User: The target is the protein dpy-19-like protein from Pararge aegeria, and the binder is a 78-residue minibinder.
Target sequence: MIIPILSQLTVNVTKDLSHEGEFNEYQQEELLKWISQGPRVSVYAGSMPMSATVMLATRNPVVTHPHYEDTNARLRAYTVYKMYGKFTPQHYYEEMNRLKATHLIVETKYCYGKSGRGCTFEYIWDIDTPALKSNPKLCHVLLTEPVEHFYQVFRNEQYAVFRIHDYGVQYTPRTFAI
Starting binder, the first baseline: SDDDDMLVFLMVEAFMKNPDALADLAKKAGAEEVKLTKETNPDGSTTTSLHVILGDDDDPDGKDKLTVDMTMLLAPPQ

Modelled complex:
């Protein structure tokens, strides 16, 4: 078996116009308020832009690095973004456990929408993992069904937060230690 | 900005796995430009490049453009 080895990857991204303000700031403000009222030991897994916002606004630790150009940060971000692919809940739980995430932030626009650039995220995921094409979208399953290990603790129109339970992991709640 | 960071991230991952399929998706999504090139270098390595210019569905004047240039070099077969 001959396996090609990636020797170099170069990515250059150029945007021609600054982004306009978003109509959805209220939904994000509700989420950030909810996060800020929780314990600081909670480790949030979310998209790169959401992780940057959580870190800046609430000072909670996050799983993903906000800069996609860093190889290690990209690998961690890819692991988190698997929730928008067609991976199984058990596989995704194992990935989140490996990253030591305690909470998962799901964004409905990434689950059900296409980008503003005309590409659907589902079709890109089918290119990434074609063997999983017949599986349901994991984010859809998380948003619509009870899923072992993932317990919804916040929901609005644009966001959901799931607490991740790891059987056998010791947990020392800060509220009890104080 | 909005969802561009995740889009670019996923495009890079898909490019590494199947550049032809990604180029086809970009064309079907209405990209303003899609240029895929593949070269076999003298040492047996391969260079694959994809240049994509994407407009914005909400900007009919074509001023909000995202340009993505991706190049990967695969080592020669062992």
């Amino acid at each position: 078996m001959i396996i090609p080895i990636l020797s170099q990857l170069t990515v250059n991204v150029t945007k021609d116009l600054s982004h306009e303000g978003e109509f959805n700031e209220y939904q994000q403000e509700e989420l950030l308020k909810w996060i800020s009222q929780g314990p600081r030991v909670s480790v949030y897994a979310g998209s790169m832009p959401m992780s940057a916002t959580v870190m800046l606004a609430t000072r909670n630790p996050v799983v993903t690095h906000p800069h996609y150009e860093d190889t290690n940060a990209r690998l961690r971000a890819y692991t988190v973004y698997k929730m928008y692919g067609k991976f199984t809940p058990q596989h995704y739980y194992e990935e989140m456990n490996r990253l030591k995430a305690t909470h998962l932030i799901v964004e409905t626009k990434y689950c059900y929408g296409k980008s503003g650039r005309g590409c659907t995220f589902e079709y890109i995921w089918d290119i990434d993992t074609p063997a999983l094409k017949s599986n349901p979208k994991l984010c859809h399953v998380l948003l619509t069904e009870p899923v072992e290990h993932f317990y919804q603790v916040f929901r609005n129109e644009q966001y959901a937060v799931f607490r991740i339970h790891d059987y056998g992991v010791q947990y020392t709640p800060r509220t009890f230690a104080i | 900005s909005d969802d561009d960071d995740m889009l670019v991230f996923l495009m890079v991952e898909a490019f590494m796995k199947n550049p032809d399929a990604l180029a086809d998706l970009a064309k079907k999504a209405g990209a303003e430009e899609v240029k895929l090139t593949k070269e076999t270098n003298p040492d047996g390595s391969t260079t694959t490049s994809l240049h994509v210019i994407l407009g914005d569905d909400d900007d009919p004047d074509g001023k909000d453009k995202l340009t993505v240039d991706m190049t990967m070099l695969l080592a020669p077969p062992q």
Structures and effects here are all computed, not measured: each effect reflects how well a structure prediction model rates the interface. Step 1 is the edit L66T, in the binder's strand 3. How does it fare?

Reply: It is computed to be strongly unfavorable, so L66 stays. In the baseline, L66 lies against the target's K15 and R117. T66 has only a hydrogen bond to R117, and nearby the binder's D57 loses its salt bridge with target K114, while D64 loses its backbone hydrogen bond to R117. A likely reason is that threonine, smaller and more polar, gives up the greasy contact leucine makes along those two long side chains.

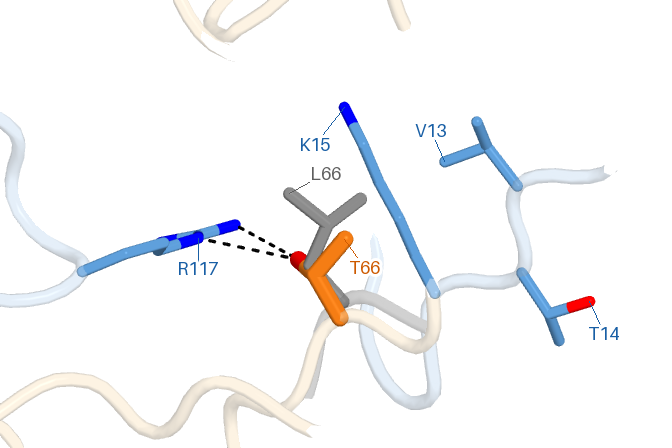
L66T on the binder, with the old side chain in gray, the new one in orange and target residues V13, T14, K15 and R117 in blue. The close-ups each come from a single predicted structure, whose polar contacts are dashed; the text goes by what most predictions agree on, which may be fewer bonds.

User: Step 2 pairs D4W, in helix 1, with A75T, in strand 3. What happens?

Reply: The pair is computed to be unfavorable, and neither edit is kept. D4 starts with salt bridges to the target's K15 and R117. W4 still touches both and adds L17, but it has no charge to offer them. T75 keeps the strand's backbone pairing with target I5 and gains a hydrogen bond to S7. Binder D5 picks up a salt bridge with K15, yet D57 loses its own with K114. Losing the acid at position 4 probably matters, though the pair cannot prove it.

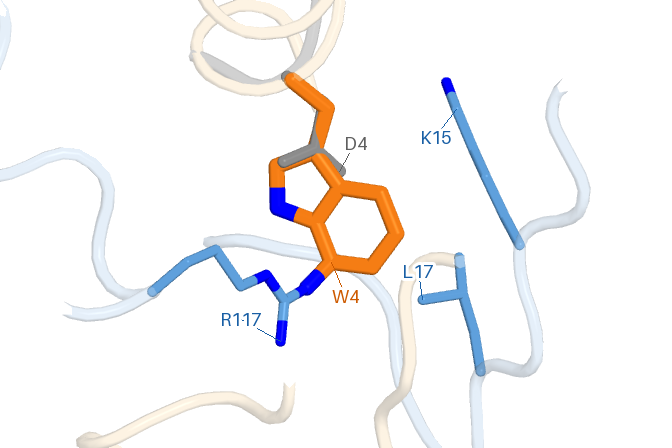
D4W beside target residues K15, L17 and R117.

User: Step 3 makes two edits in helix 1: D5L and F9Y. Better, worse or neither?

Reply: Neither: together they are computed to be about neutral, and the baseline is unchanged. D5 rests on target P49, and L5 spreads to M48 and Y68 as well. F9 sits among M48, R74, A77, Y78 and Y81; Y9 keeps most of these, trading Y78 for Y68. Tyrosine retains the aromatic ring, which may be why so much of the contact survives. Any opposing effects of the two edits would be hidden here.

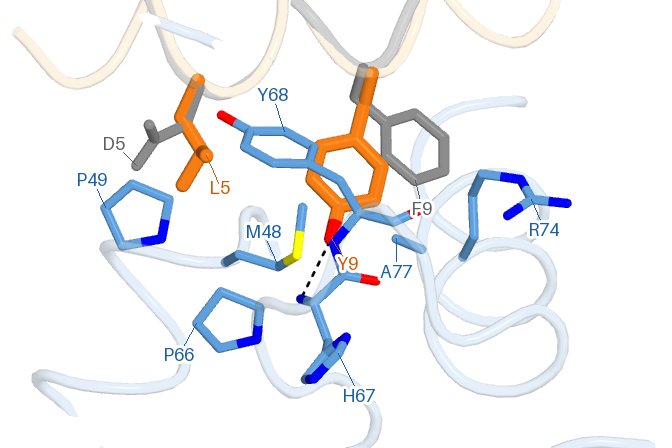
D5L and F9Y near target residues M48, P49, P66, H67, Y68, R74 and A77.

User: Step 4 is K63D, in the loop before strand 3. What does swapping lysine for aspartate do?

Reply: This one is computed to be favorable, so D63 is carried forward into a new baseline. The contacts do not explain it. Both K63 and D63 only graze the target's D16 and L17, and the one other listed change is a loss, of L7's contact with target F121. The edit reverses the charge at this spot, but no new partner for the aspartate appears.

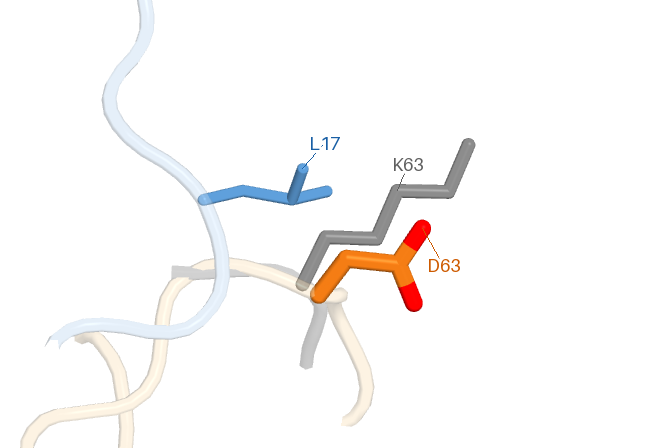
K63D in its loop, with target residue L17.

User: Step 5 is K17N, in helix 1. Can asparagine stand in for that lysine?

Reply: Not according to the prediction, which is computed to be strongly unfavorable; K17 stays. The lysine forms a salt bridge with the target's D128, hydrogen-bonds to that residue's backbone, and also hydrogen-bonds to Y78. N17 keeps just a hydrogen bond to D128. Asparagine is shorter and uncharged, so the lost charge pairing is the likely cost. L7 regains F121 but loses C119, which evidently does not make up for it.

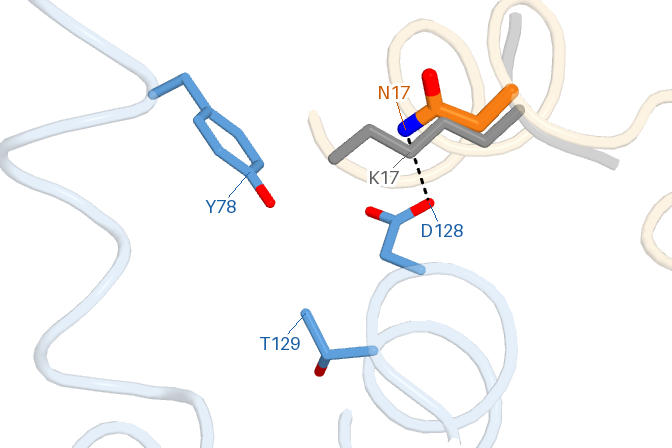
K17N facing target residues Y78, D128 and T129.

User: Step 6 combines L7V, in helix 1, with A21I, in helix 2. Both stay greasy, so what changes?

Reply: A great deal: the pair is computed to be strongly unfavorable and is dropped. L7 reaches the target's S115, R117 and C119, whereas V7 keeps only S115. A21 lies on target I127, but I21 hardly meets it. Two neighbors also slip, with L10 losing F121 and A14 losing I127. Valine's smaller side chain plausibly covers less of the surface, but the two edits were not tested apart.

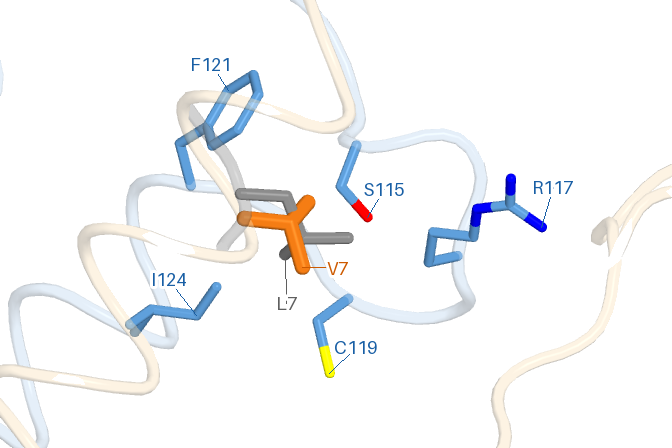
L7V near target residues S115, R117, C119, F121 and I124.

User: Step 7 returns to position 4, this time with D4L alone. What is the effect?

Reply: On its own, D4L is computed to be strongly unfavorable, so D4 remains. L4 still lies against the target's K15 and R117, but both salt bridges are gone. Elsewhere L7 loses C119, V8 loses Y68 and E13 loses its packing on R74, while D64 gains a hydrogen bond to the backbone of S18. The simplest inference is that two positively charged target residues favor an acid over a greasy side chain here, which also fits D4W.

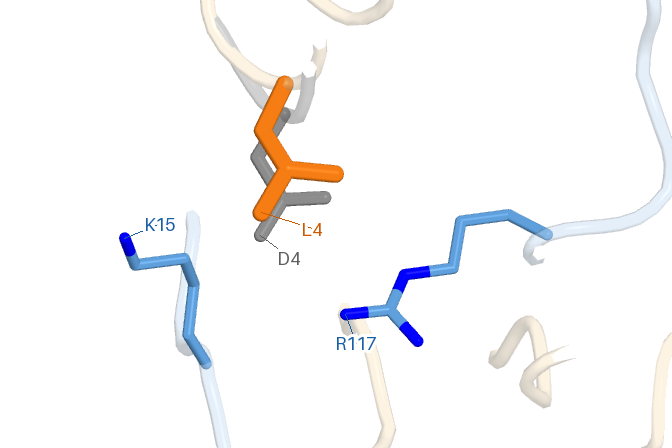
D4L between target residues K15 and R117.

User: Step 8 makes two conservative edits in strand 3, T67S and M72I. Do they pass unnoticed?

Reply: No, they are computed to be unfavorable together, and neither is adopted. Yet the edited positions look intact: S67 keeps its backbone pairing with the target's T14, and I72 still rests on L6. The listed losses lie elsewhere, where L7 leaves C119, F15 leaves L9 and D57 loses its salt bridge with K114. The local contacts therefore do not account for the result.

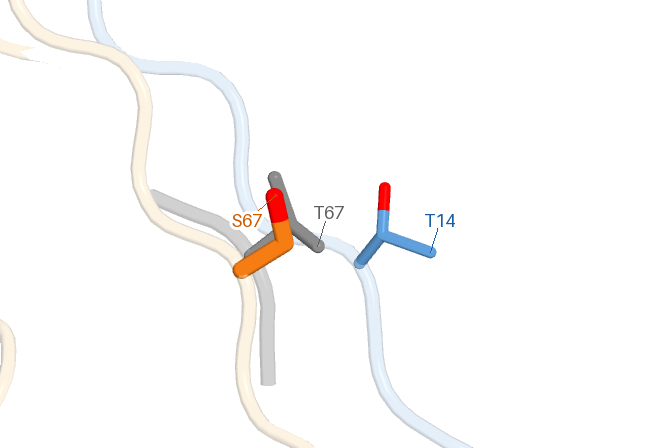
T67S beside target residue T14.

User: Step 9 is D69I, also in strand 3. Does replacing a charge with a bulky greasy group matter?

Reply: Hardly: the edit is computed to be about neutral, and D69 stays in the baseline. Position 69 pairs backbone to backbone with the target's N12, and I69 does the same. Since that bond does not use the side chain, the small effect makes sense. The only listed loss is M72's contact with L6.

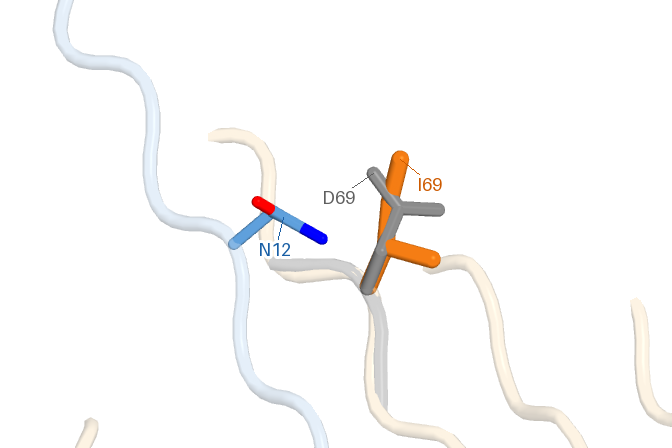
D69I beside target residue N12.

User: Step 10 joins two helix 1 edits, M6F and V12T. How do they score as a pair?

Reply: As a pair they are computed to be favorable, and both enter the baseline. F6 occupies the same pocket as M6, among the target's Y81, Y84, Y110 and F121. T12 leaves L9 and V11 and meets R74 instead. Nearby, L7 regains F121, F9 gains a backbone hydrogen bond to R74, and L22 reaches I127, although V8 and F9 lose Y68 and D2 loses its backbone bond to Y110. An aromatic ring plausibly suits a pocket lined with aromatic residues, but the share due to each edit is unknown.

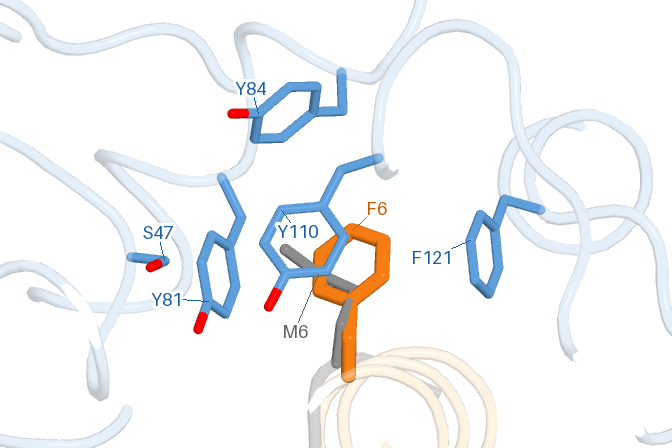
M6F among target residues S47, Y81, Y84, Y110 and F121.

User: Step 11 is E13D with M16F, again in helix 1. What do these do?

Reply: They are computed to be strongly unfavorable, and E13 and M16 stay. The whole binder shifts on the target. D13 still forms a salt bridge with R74 but loses Y78, and F16 moves from L9 to L6. In the shifted position D3 exchanges its salt bridge with K109 for contacts with Y81 and Y110, and F6 loses Y84. The bulkier ring at position 16 may disturb the fit, but the pair leaves that open.

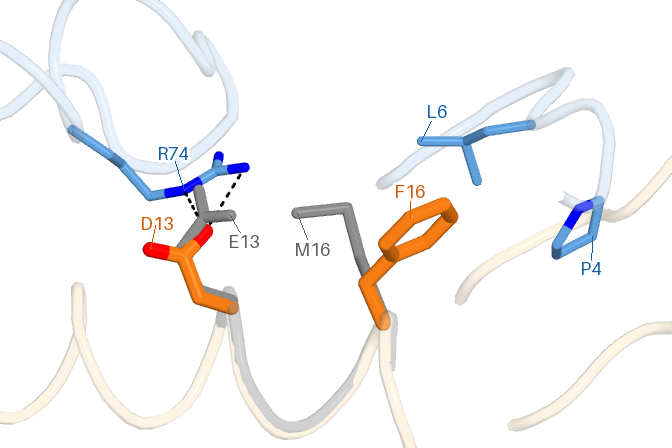
E13D and M16F near target residues P4, L6 and R74, with the old binder laid onto the new pose.

User: Step 12 combines D64E, in a loop, with L66G, at the start of strand 3. What is predicted?

Reply: The combination is computed to be strongly unfavorable, so D64 and L66 stay. D64 normally holds the target's R117 through a salt bridge and a backbone hydrogen bond, and L66 covers K15 and R117. With both edited, the model no longer places the binder with confidence, so the new contacts cannot be read. Glycine has no side chain to cover those residues, which agrees with L66T, but D64E may contribute too.

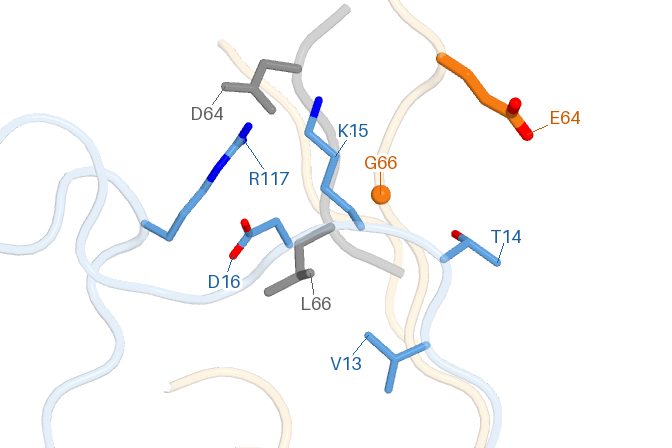
D64E and L66G near target residues V13, T14, K15, D16 and R117.

User: Step 13 tries E13D again, now with A75I in strand 3. Does the new partner change the picture?

Reply: The pair is still computed to be unfavorable, and the baseline holds. This time D13 keeps the target's Y78, and its like-charged neighbor D128, but loses the salt bridge with R74. I75 retains its backbone pairing with I5 and adds contact with S7. F9 and T12 also let go of R74, and L22 leaves I127. Aspartate is shorter than glutamate and may hold R74 less dependably, though A75I could share the blame.

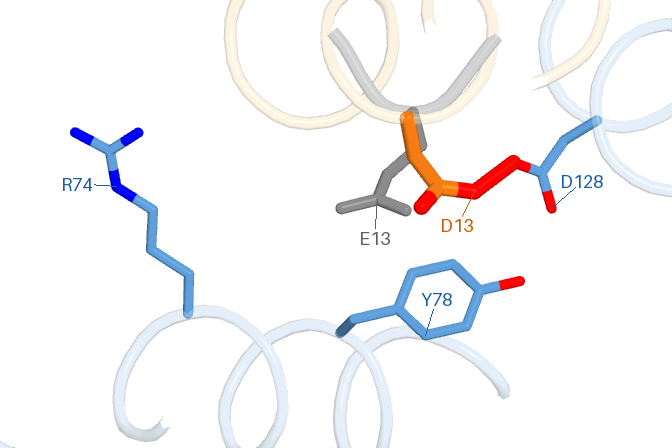
E13D near target residues R74, Y78 and D128.

User: Step 14 is D2H, near the start of helix 1. Is this acid needed?

Reply: Apparently not: D2H is computed to be about neutral, and D2 is simply retained. D2 rests on the target's P49, while H2 turns up against R117 instead. One modest contact replaces another, which may be why little changes.

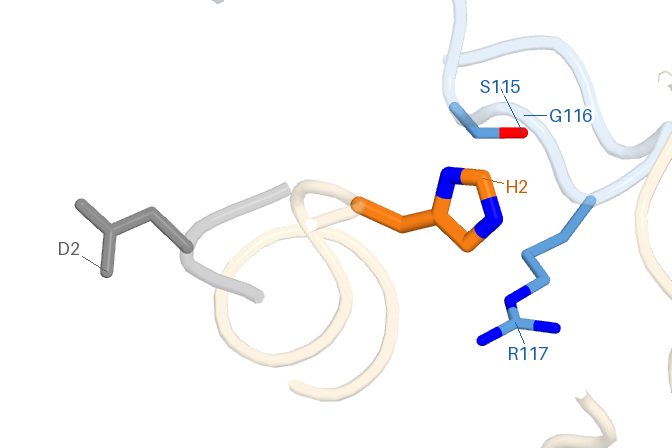
D2H near target residues S115, G116 and R117, with the old binder laid onto the new pose.

User: Step 15 keeps the charge but lengthens two side chains, D4E in helix 1 and D63E in the loop. Is longer better?

Reply: Longer is computed to be unfavorable here, and both aspartates stay. D4 has a salt bridge with the target's R117; E4 bridges both R117 and K15, which looks like a gain. E63 grazes D16 just as D63 does. Against that, F9 loses its backbone hydrogen bond to R74 and L54 loses C119. The contacts do not clearly explain the result, and the edits are not separated.

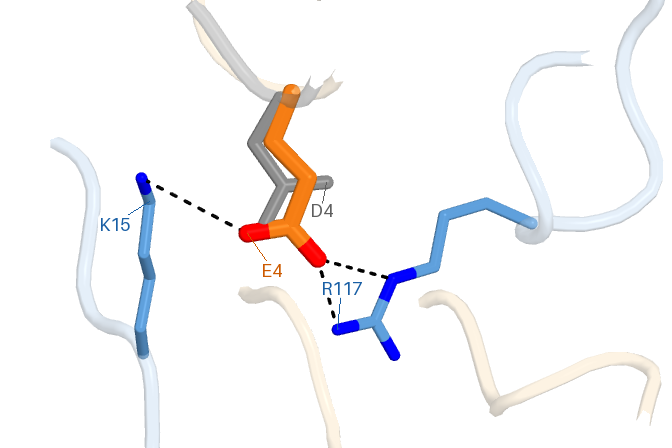
D4E beside target residues K15 and R117.

User: Which design ends up best, and what does this target seem to want?

Reply: The best is the baseline from step 10, which is the start plus K63D, M6F and V12T. It is computed to be strongly favorable relative to the start.
Final binder: SDDDDFLVFLMTEAFMKNPDALADLAKKAGAEEVKLTKETNPDGSTTTSLHVILGDDDDPDGDDKLTVDMTMLLAPPQ

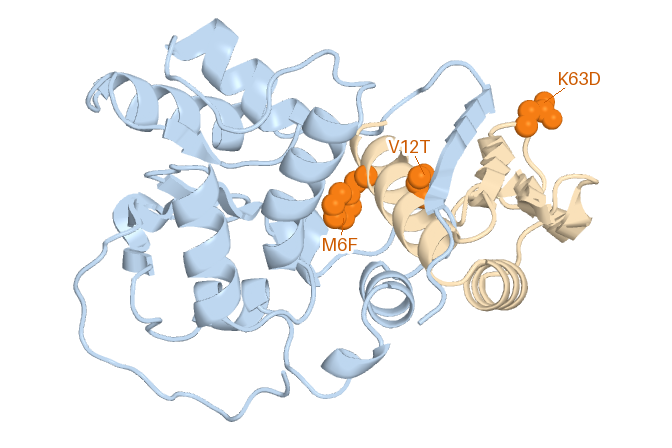
The whole final complex, with the target in pale blue, the binder in pale orange and the side chains that differ from the start as orange spheres.

The predictions favor a binder whose charges answer the target's. Position 4 wants an acid facing K15 and R117: leucine alone is strongly unfavorable, and the pairs containing tryptophan or the longer glutamate also lose. Position 17 wants lysine for D128. Glutamate at 13, near R74, looks preferable to aspartate, though both tests carried a second edit.

Greasy contacts matter as much. Position 66 wants leucine over K15 and R117, and threonine there is strongly unfavorable. Leucine at 7 seems worth keeping, and an aromatic at 6 suits the pocket of Y81, Y84, Y110 and F121, both with the doubt that comes from paired edits.

Strand 3 pairs with the target through its backbone, so position 69 tolerates a new side chain, but the unfavorable T67S and M72I pair warns against assuming that of the whole strand. Position 2 is also tolerant. Aspartate beats lysine at 63 for reasons the contacts do not show. What to avoid is removing charge at 4 or 17, shrinking L66, or judging an edit by its number of contacts alone.